Antibody mutations at a charged, helical site on a PadR-family regulator

The site on this target, a transcription regulator PadR N-terminal domain-containing protein, poses a mixed chemical problem. Lysines and glutamates share a mostly helical surface with leucine, alanine, proline and aromatic side chains. A binder has to fit that surface while compensating any charged group it strips of water.

Target sequence: MKISKELLKGSTSILLLSQLARGDLYGYELVKEIEKRSEGVFALKEGTLYPLLHALEAEQWVESYWSEQQGRKRKYYRITERGLKGLQEKKQEWQAYKVAVERVVGEGWA

Starting antibody Fv: VH: QVQLVQSGAEVKKPGASVKVSCKASGYTFTGYFIHWVRQAPGQGLEWMGYIFPKNGGAKYNEKFKGKATMTSDTSASTAYMELSSLRSDDTAVYYCARALDLLFQYLAYWGQGTTVTVSS VL: DIVMTQSPSTLSASVGDRVTITCKASQSIDDDLAWYQQKPGKAPKLLISDASTLQSGVPSRFSGSGSGTEFTLTISSLQPDDFATYFCQQTDSLPFTFGQGTKLEIK

A model of the two together, with the target as the first chain:
Amino acid sequence: MKISKELLKGSTSILLLSQLARGDLYGYELVKEIEKRSEGVFALKEGTLYPLLHALEAEQWVESYWSEQQGRKRKYYRITERGLKGLQEKKQEWQAYKVAVERVVGEGWA
Amino acid sequence: QVQLVQSGAEVKKPGASVKVSCKASGYTFTGYFIHWVRQAPGQGLEWMGYIFPKNGGAKYNEKFKGKATMTSDTSASTAYMELSSLRSDDTAVYYCARALDLLFQYLAYWGQGTTVTVSS
Amino acid sequence: DIVMTQSPSTLSASVGDRVTITCKASQSIDDDLAWYQQKPGKAPKLLISDASTLQSGVPSRFSGSGSGTEFTLTISSLQPDDFATYFCQQTDSLPFTFGQGTKLEIK
């Protein structure tokens, strides 16, 4: 199932930040973890992933560093304390949104 | 309204460098990526890379690493691209372009292009 | 790099004709494809994003379709203003790549 690009605009940062809150990752790992945990619903592309990572870095929610793993030099991303605060706020927004939608759409929505 | 105005045409000798400017207006400069696209005669369009002006973060097409350097000056709302060690096959029109939005990088707004001619 | 191959390279047509330009990607790019129009001496103009989304101010005779590896740009009834070069571009993967272009000429 493919999620509309309009809906992706609203959710992609919370997905990235939540995975980085679990540990530092490089871009490929980020994409694979999000795809796996969403059971294929979220399949981010390089053309979408890296612009967003640059934007999060510019907001100082994420920082990056180079590290050598298995003989390969890779750019890792790490969530900052500012990013953790931002993630908490986005989770609160999401919860309020979910509750409001359920109230309008009706009972029994899972 | 969104507008990108580029610096004028340049004629250079091999081995020289050139710095093309792209002045933005009509939007929040730091909120969108600026892309650079090259068009050599008979070759079509080539994506060179992009820069995010808020922090100067740039990503280059590997073909142009070492040839092109992208920078920006947020106080002047201006992006720059410098080409070094010019050769005759660097003769092209160079465009700056702004993405449609932050997430999806479709090139909605274009500068008028800057012709760089490299001749002996 | 994802290779974008356009066909035909040159297309001759008359005002009023229906024309189709094809763009093929070397691997799936889902719907991450744009179409641009370029007239001589001018910058490219974005016509279509997301394979099929017509941009504001673009005439409705332009349409795009396709997903995966094959995409088409269709002009349902050519107007004099439509004679130009057309490029596709994928935005799925870095580096972003363009097709080689299709020149649409008056027959």

Numbering is sequential along each chain, not by an antibody scheme. All structures and effects on binding here are computed from a model's assessment of the interface, not measured. Each step mutates the parent, meaning the best design so far.

Step 1. Heavy-chain K54Y comes with light-chain D92Q and L94Y. Heavy-chain Lys54, in CDR-H2, touches target Ala58 and forms a salt bridge with Glu59. In CDR-L3, Asp92 pairs with target Lys45 and hydrogen-bonds backbone to backbone with Glu46 and Gly47, while Leu94 contacts target Glu46 and Tyr50. Predicted affinity is far lower, and the parent stays. No reliable pose emerges. Losing the salt bridges is a plausible cause, but the mutations cannot be separated.

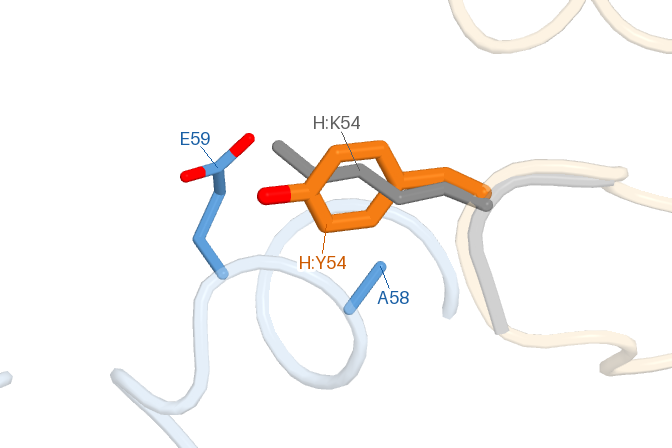
Heavy-chain K54Y laid onto the parent's pose, with the old side chain gray, the new one orange, and target Ala58 and Glu59 blue. Here and below, any dashes link polar atoms that lie close in one sampled model; only those that persist from model to model count as bonds in the text.

Step 2. Heavy-chain Y106D replaces a CDR-H3 tyrosine that hydrogen-bonds to target Lys5. Predicted affinity is about the same, so the parent is kept. Asp106 makes no lasting target contact, which suggests that the hydrogen bond is dispensable and that an acid gains nothing merely by being near a lysine.

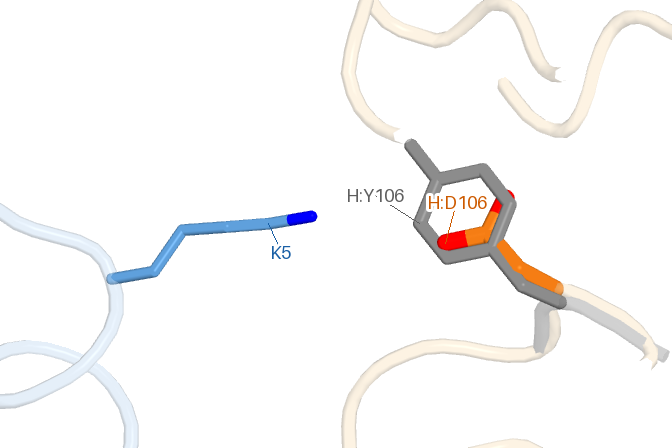
Heavy-chain Y106D with target Lys5.

Step 3. Heavy-chain L103S changes a CDR-H3 leucine nestled against target Lys9, Thr48 and Leu52. The modelled interface deteriorates sharply, and the mutation is dropped. The antibody can no longer be placed with confidence. Small, polar serine probably cannot replace leucine's nonpolar packing.

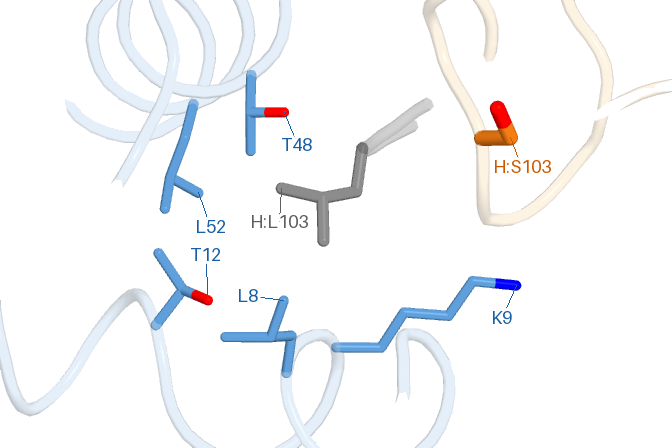
Heavy-chain L103S laid onto the parent's pose, with target Leu8, Lys9, Thr12, Thr48 and Leu52.

Step 4. Heavy-chain L103N alters the same leucine, and light-chain L94N alters the one resting on target Tyr50. The modelled interaction gets much weaker, so neither is kept. The pose is uncertain. Asparagine is near leucine in size, hinting that polarity is the trouble, though either site could be responsible.

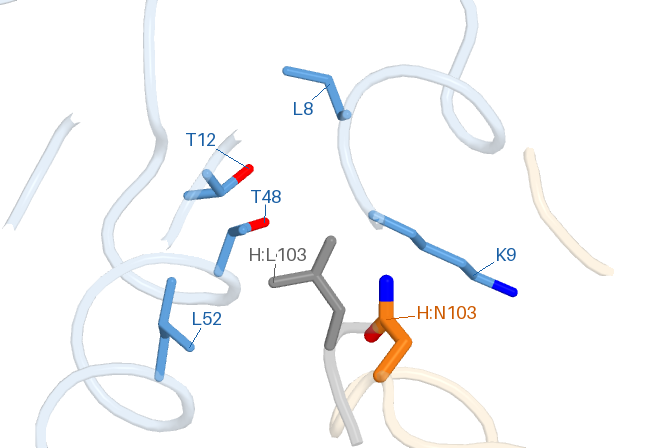
Heavy-chain L103N laid onto the parent's pose, among target Leu8, Lys9, Thr12, Thr48 and Leu52.

Step 5. Heavy-chain F33I removes a CDR-H1 ring that lies against target Pro51 and His54. Predicted affinity decreases, and Phe33 stays. There is no dependable pose to inspect. Isoleucine is also hydrophobic, so its shorter reach or its branching near the backbone may be at fault.

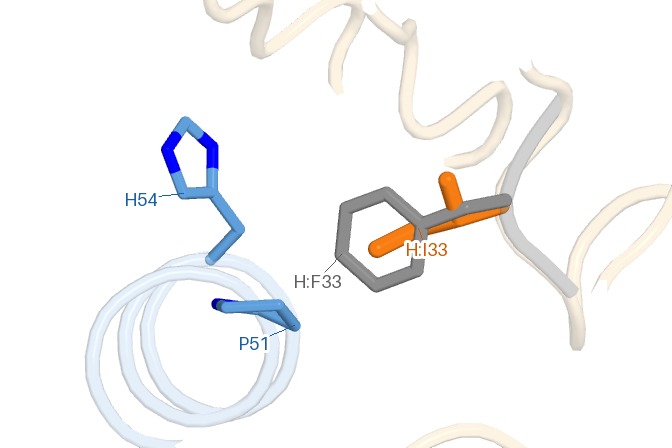
Heavy-chain F33I with target Pro51 and His54.

Step 6. Heavy-chain F104Y adds a hydroxyl to the CDR-H3 ring touching target Lys5 and Lys9. The modelled interface improves, and this variant becomes the parent. Tyr104 meets the same lysines, so the contacts do not explain the gain. A hydroxyl may simply suit these polar surroundings while the ring keeps its packing.

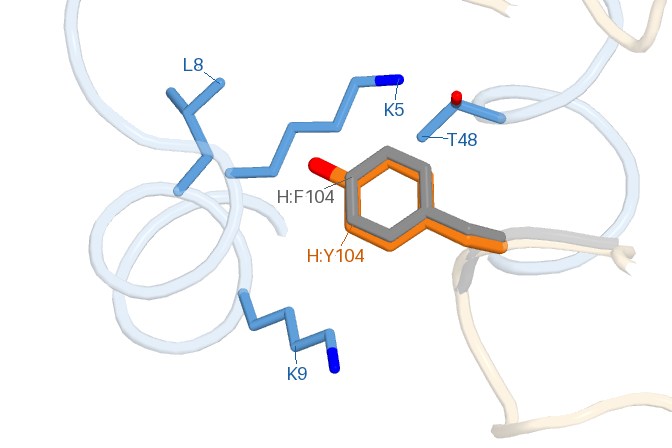
Heavy-chain F104Y with target Lys5, Leu8, Lys9 and Thr48.

Step 7. Heavy-chain L102Y and L103N join light-chain D32I. In CDR-H3, Leu102 touches target Ala55 and Leu103 sits against target Lys9, Thr48 and Leu52. Asp32, in CDR-L1, forms a salt bridge with target Lys5. The combination is expected to reduce affinity greatly and is discarded. No clear pose results. Given step 3, a polar residue at heavy-chain 103 could be enough to explain the loss.

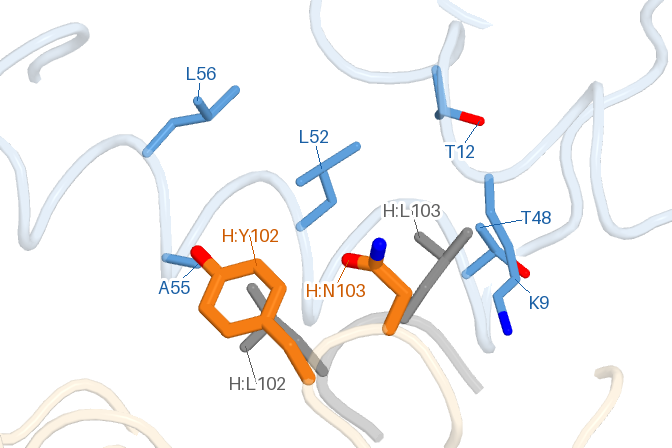
Heavy-chain L103N and L102Y with target Lys9, Thr12, Thr48, Leu52, Ala55 and Leu56.

Step 8. Heavy-chain Y50W enlarges a CDR-H2 residue touching target Pro51, and light-chain L94F enlarges one that, in this parent, touches and hydrogen-bonds to target Glu46. Predicted affinity barely moves, and the parent stands. Trp50 still meets target Pro51, while Phe94 keeps the Glu46 contacts and reaches target Tyr50. Heavy-chain Tyr104 gains a hydrogen bond to the target's Lys5 backbone. The larger rings seem tolerated together, but added contacts need not bring a benefit.

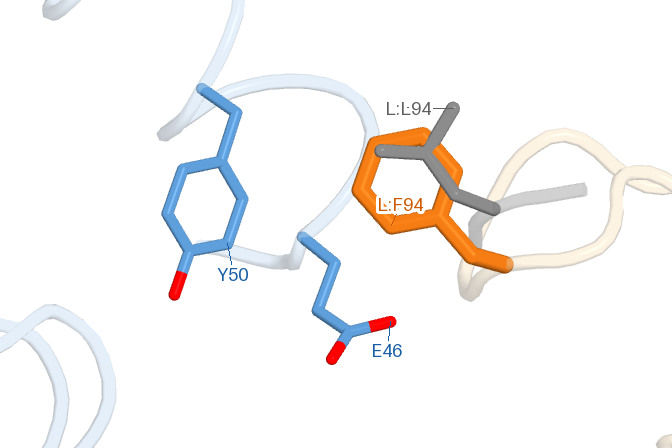
Light-chain L94F with target Glu46 and Tyr50.

Step 9. Heavy-chain F52D puts an acid where a CDR-H2 ring covers target Ala55 and Ala58, and heavy-chain Q105W enlarges a CDR-H3 residue touching target Pro51. Predicted affinity decreases steeply, and both are dropped. The binding pose is unresolved. Burying a charge against alanines, crowding the proline, or both could account for this.

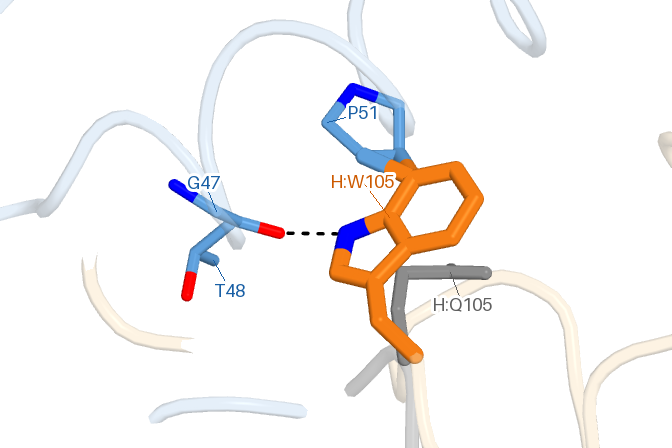
Heavy-chain Q105W with target Gly47, Thr48 and Pro51.

Step 10. Heavy-chain Y50L and Y106Q accompany light-chain I29D. The tyrosines contact target Pro51 and Lys5 respectively, whereas Ile29, in CDR-L1, has no persistent target contact. The modelled interface deteriorates badly, leaving the parent in place. No pose is trustworthy. Since heavy-chain 106 tolerates aspartate, suspicion falls on the lost ring at heavy-chain 50 or on a new charge disturbing CDR-L1.

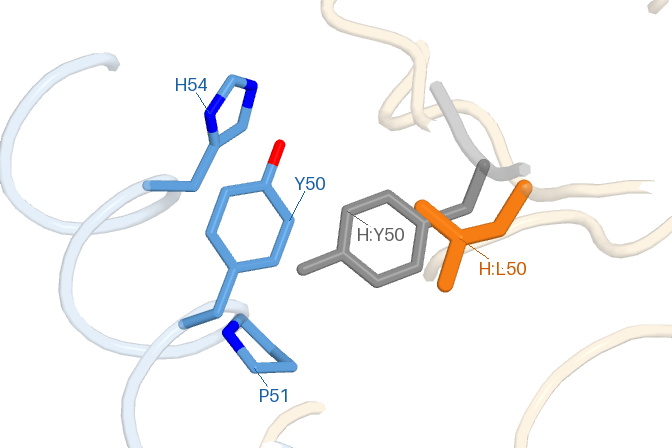
Heavy-chain Y50L with target Tyr50, Pro51 and His54.

Step 11. Light-chain D32Q neutralizes an acid paired with target Lys5. The modelled interaction is about as strong as before, and the parent is retained. Gln32 instead touches target Lys45 and hydrogen-bonds to Thr48. Meanwhile heavy-chain Leu103 loses target Leu52, and heavy-chain Tyr106 loses its bond to Lys5. The gains may offset the losses, with other light-chain acids available to balance that lysine.

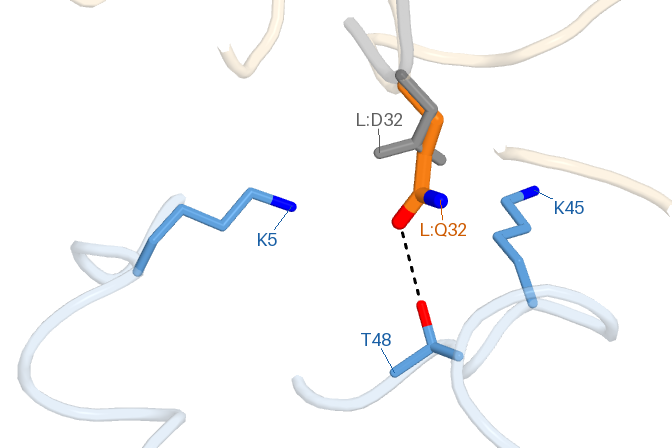
Light-chain D32Q with target Lys5, Lys45 and Thr48.

Step 12. Light-chain L94E replaces the leucine that leans on target Glu46 and hydrogen-bonds to it through its own backbone. Predicted affinity is much lower, so Leu94 stays. No convincing pose remains, but repulsion between neighbouring glutamates is a reasonable inference, consistent with the tolerance of uncharged phenylalanine in step 8.

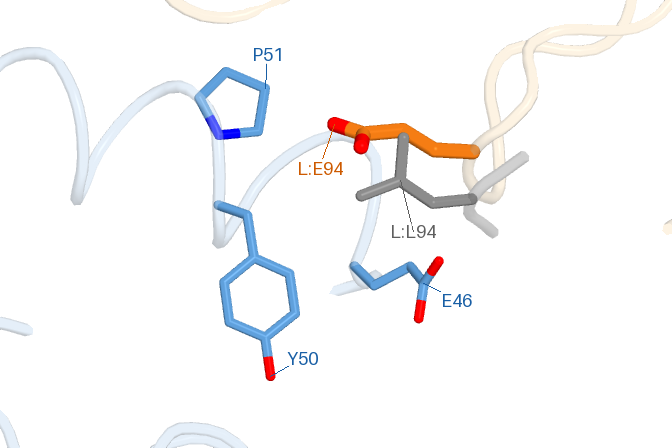
Light-chain L94E with target Glu46, Tyr50 and Pro51.

Step 13. Heavy-chain G57L and Y104F come with light-chain D92N. Gly57, in CDR-H2, only grazes target His54, Tyr104 lies against target Lys5 and Lys9, and Asp92 pairs with target Lys45. The modelled interaction gets far weaker, and the set is rejected. The pose is again uncertain. Reversing step 6 probably contributes, and crowding at the glycine or losing the salt bridge may add to the cost.

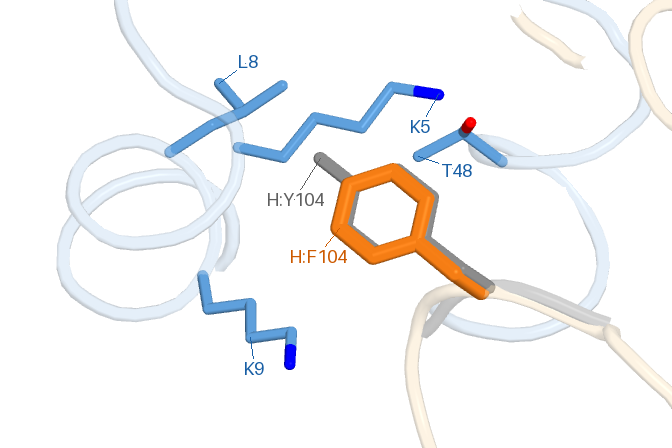
Heavy-chain Y104F with target Lys5, Leu8, Lys9 and Thr48.

Step 14. Heavy-chain F33M replaces the ring on target Pro51 and His54, and heavy-chain A58T alters a CDR-H2 residue that just brushes His54. Predicted affinity increases, and both mutations enter the parent. Met33 keeps the ring's partners, and Thr58 remains marginal. Elsewhere in the heavy chain, Tyr50 reaches target His54, Lys59 reaches target Tyr50, and Tyr104 hydrogen-bonds to the target's Lys5 backbone, although Leu103 loses target Thr48. Flexible, unbranched methionine may let the loops settle in a way that isoleucine does not, but this step alone cannot assign credit.

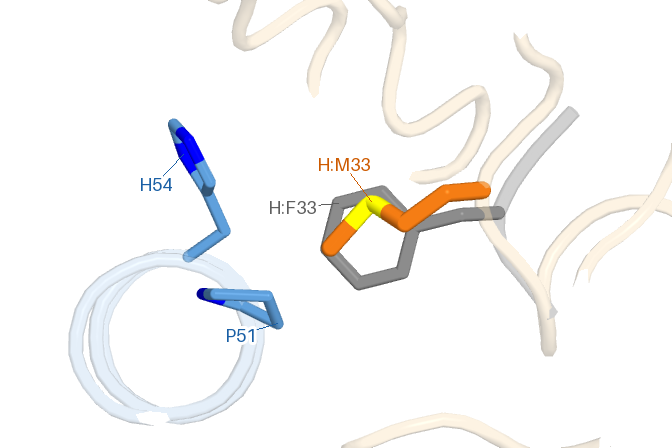
Heavy-chain F33M with target Pro51 and His54.

Step 15. Heavy-chain M33F restores the ring where methionine touches target Pro51 and His54, leaving heavy-chain Thr58 in place. Predicted affinity is lower, so the parent keeps Met33. Phe33 has the same partners, but heavy-chain Phe52 loses target His54, heavy-chain Lys59 loses target Tyr50, and the Tyr104 hydrogen bond disappears. This isolates a predicted benefit of methionine in this background, perhaps acting through its neighbours.

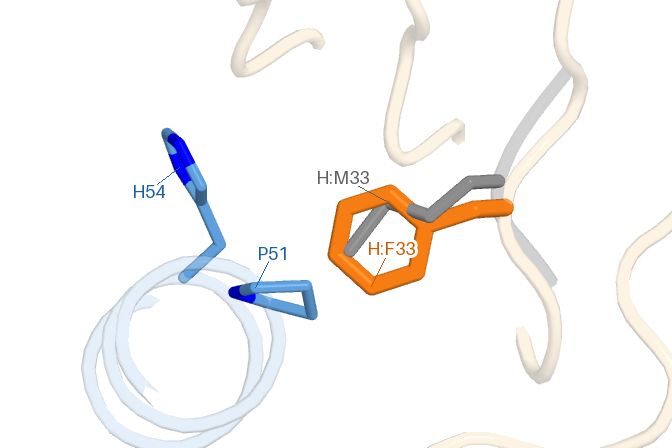
Heavy-chain M33F with target Pro51 and His54.

Step 16. Heavy-chain M33F is now combined with F52M and K59L in CDR-H2. In the parent, Met33 touches target Pro51 and His54, Phe52 covers target His54, Ala55 and Ala58, and Lys59 meets target Tyr50. The modelled interface improves, and all three are carried forward. Phe33 keeps methionine's partners, Met52 touches only target Ala58, and Leu59 rests on target His54. Heavy-chain Tyr50 gains a hydrogen bond to that histidine, while heavy-chain Lys54 and light-chain Leu94 gain packing against target Glu59 and Glu46 respectively. Because M33F alone is unfavorable, the CDR-H2 mutations probably help by repacking around His54, though their separate shares are unknown.

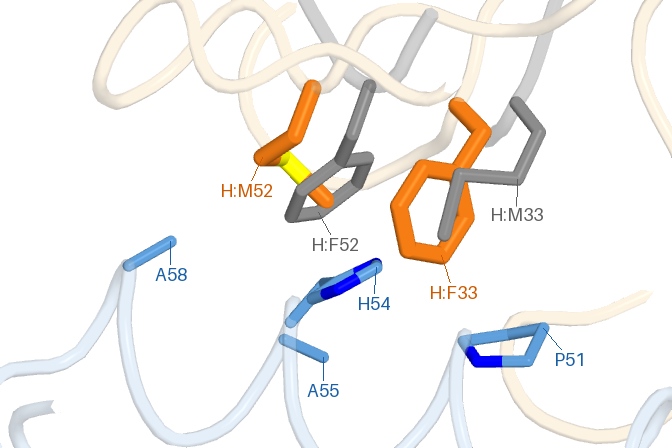
Heavy-chain M33F and F52M with target Pro51, His54, Ala55 and Ala58.

The step 16 variant is the best overall, with predicted affinity far higher than the start's and a confidently modelled interface. It differs from the start by heavy-chain F52M, A58T, K59L and F104Y.

Final sequence: VH: QVQLVQSGAEVKKPGASVKVSCKASGYTFTGYFIHWVRQAPGQGLEWMGYIMPKNGGTLYNEKFKGKATMTSDTSASTAYMELSSLRSDDTAVYYCARALDLLYQYLAYWGQGTTVTVSS VL: DIVMTQSPSTLSASVGDRVTITCKASQSIDDDLAWYQQKPGKAPKLLISDASTLQSGVPSRFSGSGSGTEFTLTISSLQPDDFATYFCQQTDSLPFTFGQGTKLEIK

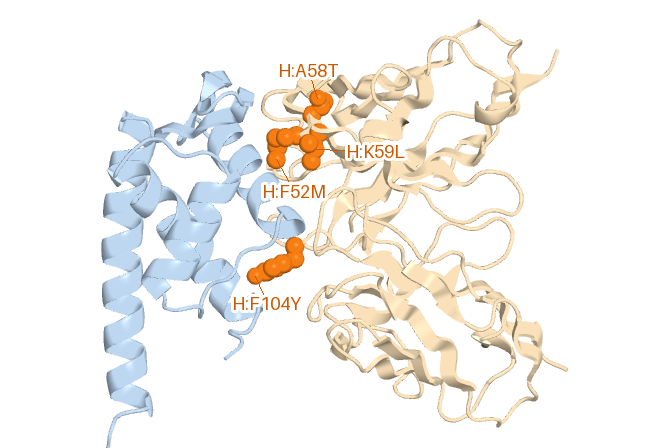
The whole final complex, target pale blue and antibody pale orange, with side chains that differ from the start as orange spheres.

For this target, the predictions favor a nonpolar center flanked by complementary charges. In CDR-H3, they favor leucine at heavy-chain 103, against target Lys9, Thr12, Thr48 and Leu52, and tyrosine over phenylalanine at 104, alongside target Lys5 and Lys9. Around target Pro51, His54 and Ala58, heavy-chain 33, 50, 52 and 59 are best chosen as a group. Met33 suits Phe52 and Lys59, but the best modelled set is Phe33, Tyr50, Met52 and Leu59.

At the edges, the favored design pairs light-chain Asp31, Asp32 and Asp50 with target Lys5, light-chain Asp30 and Asp92 with target Lys45, heavy-chain Asp101 with target Lys9, and heavy-chain Lys54 with target Glu59. Most of these pairs are not tested singly, and light-chain Asp32, like heavy-chain Tyr106, appears replaceable. Light-chain 94 seems to suit leucine or phenylalanine.

The predictions argue most directly against a small polar residue at heavy-chain 103, an acid at light-chain 94 and isoleucine at heavy-chain 33. Combined mutations give less certain warnings against an acid at heavy-chain 52, bulk at heavy-chain 57 or 105, and removing the ring at heavy-chain 50 or the charge at light-chain 92.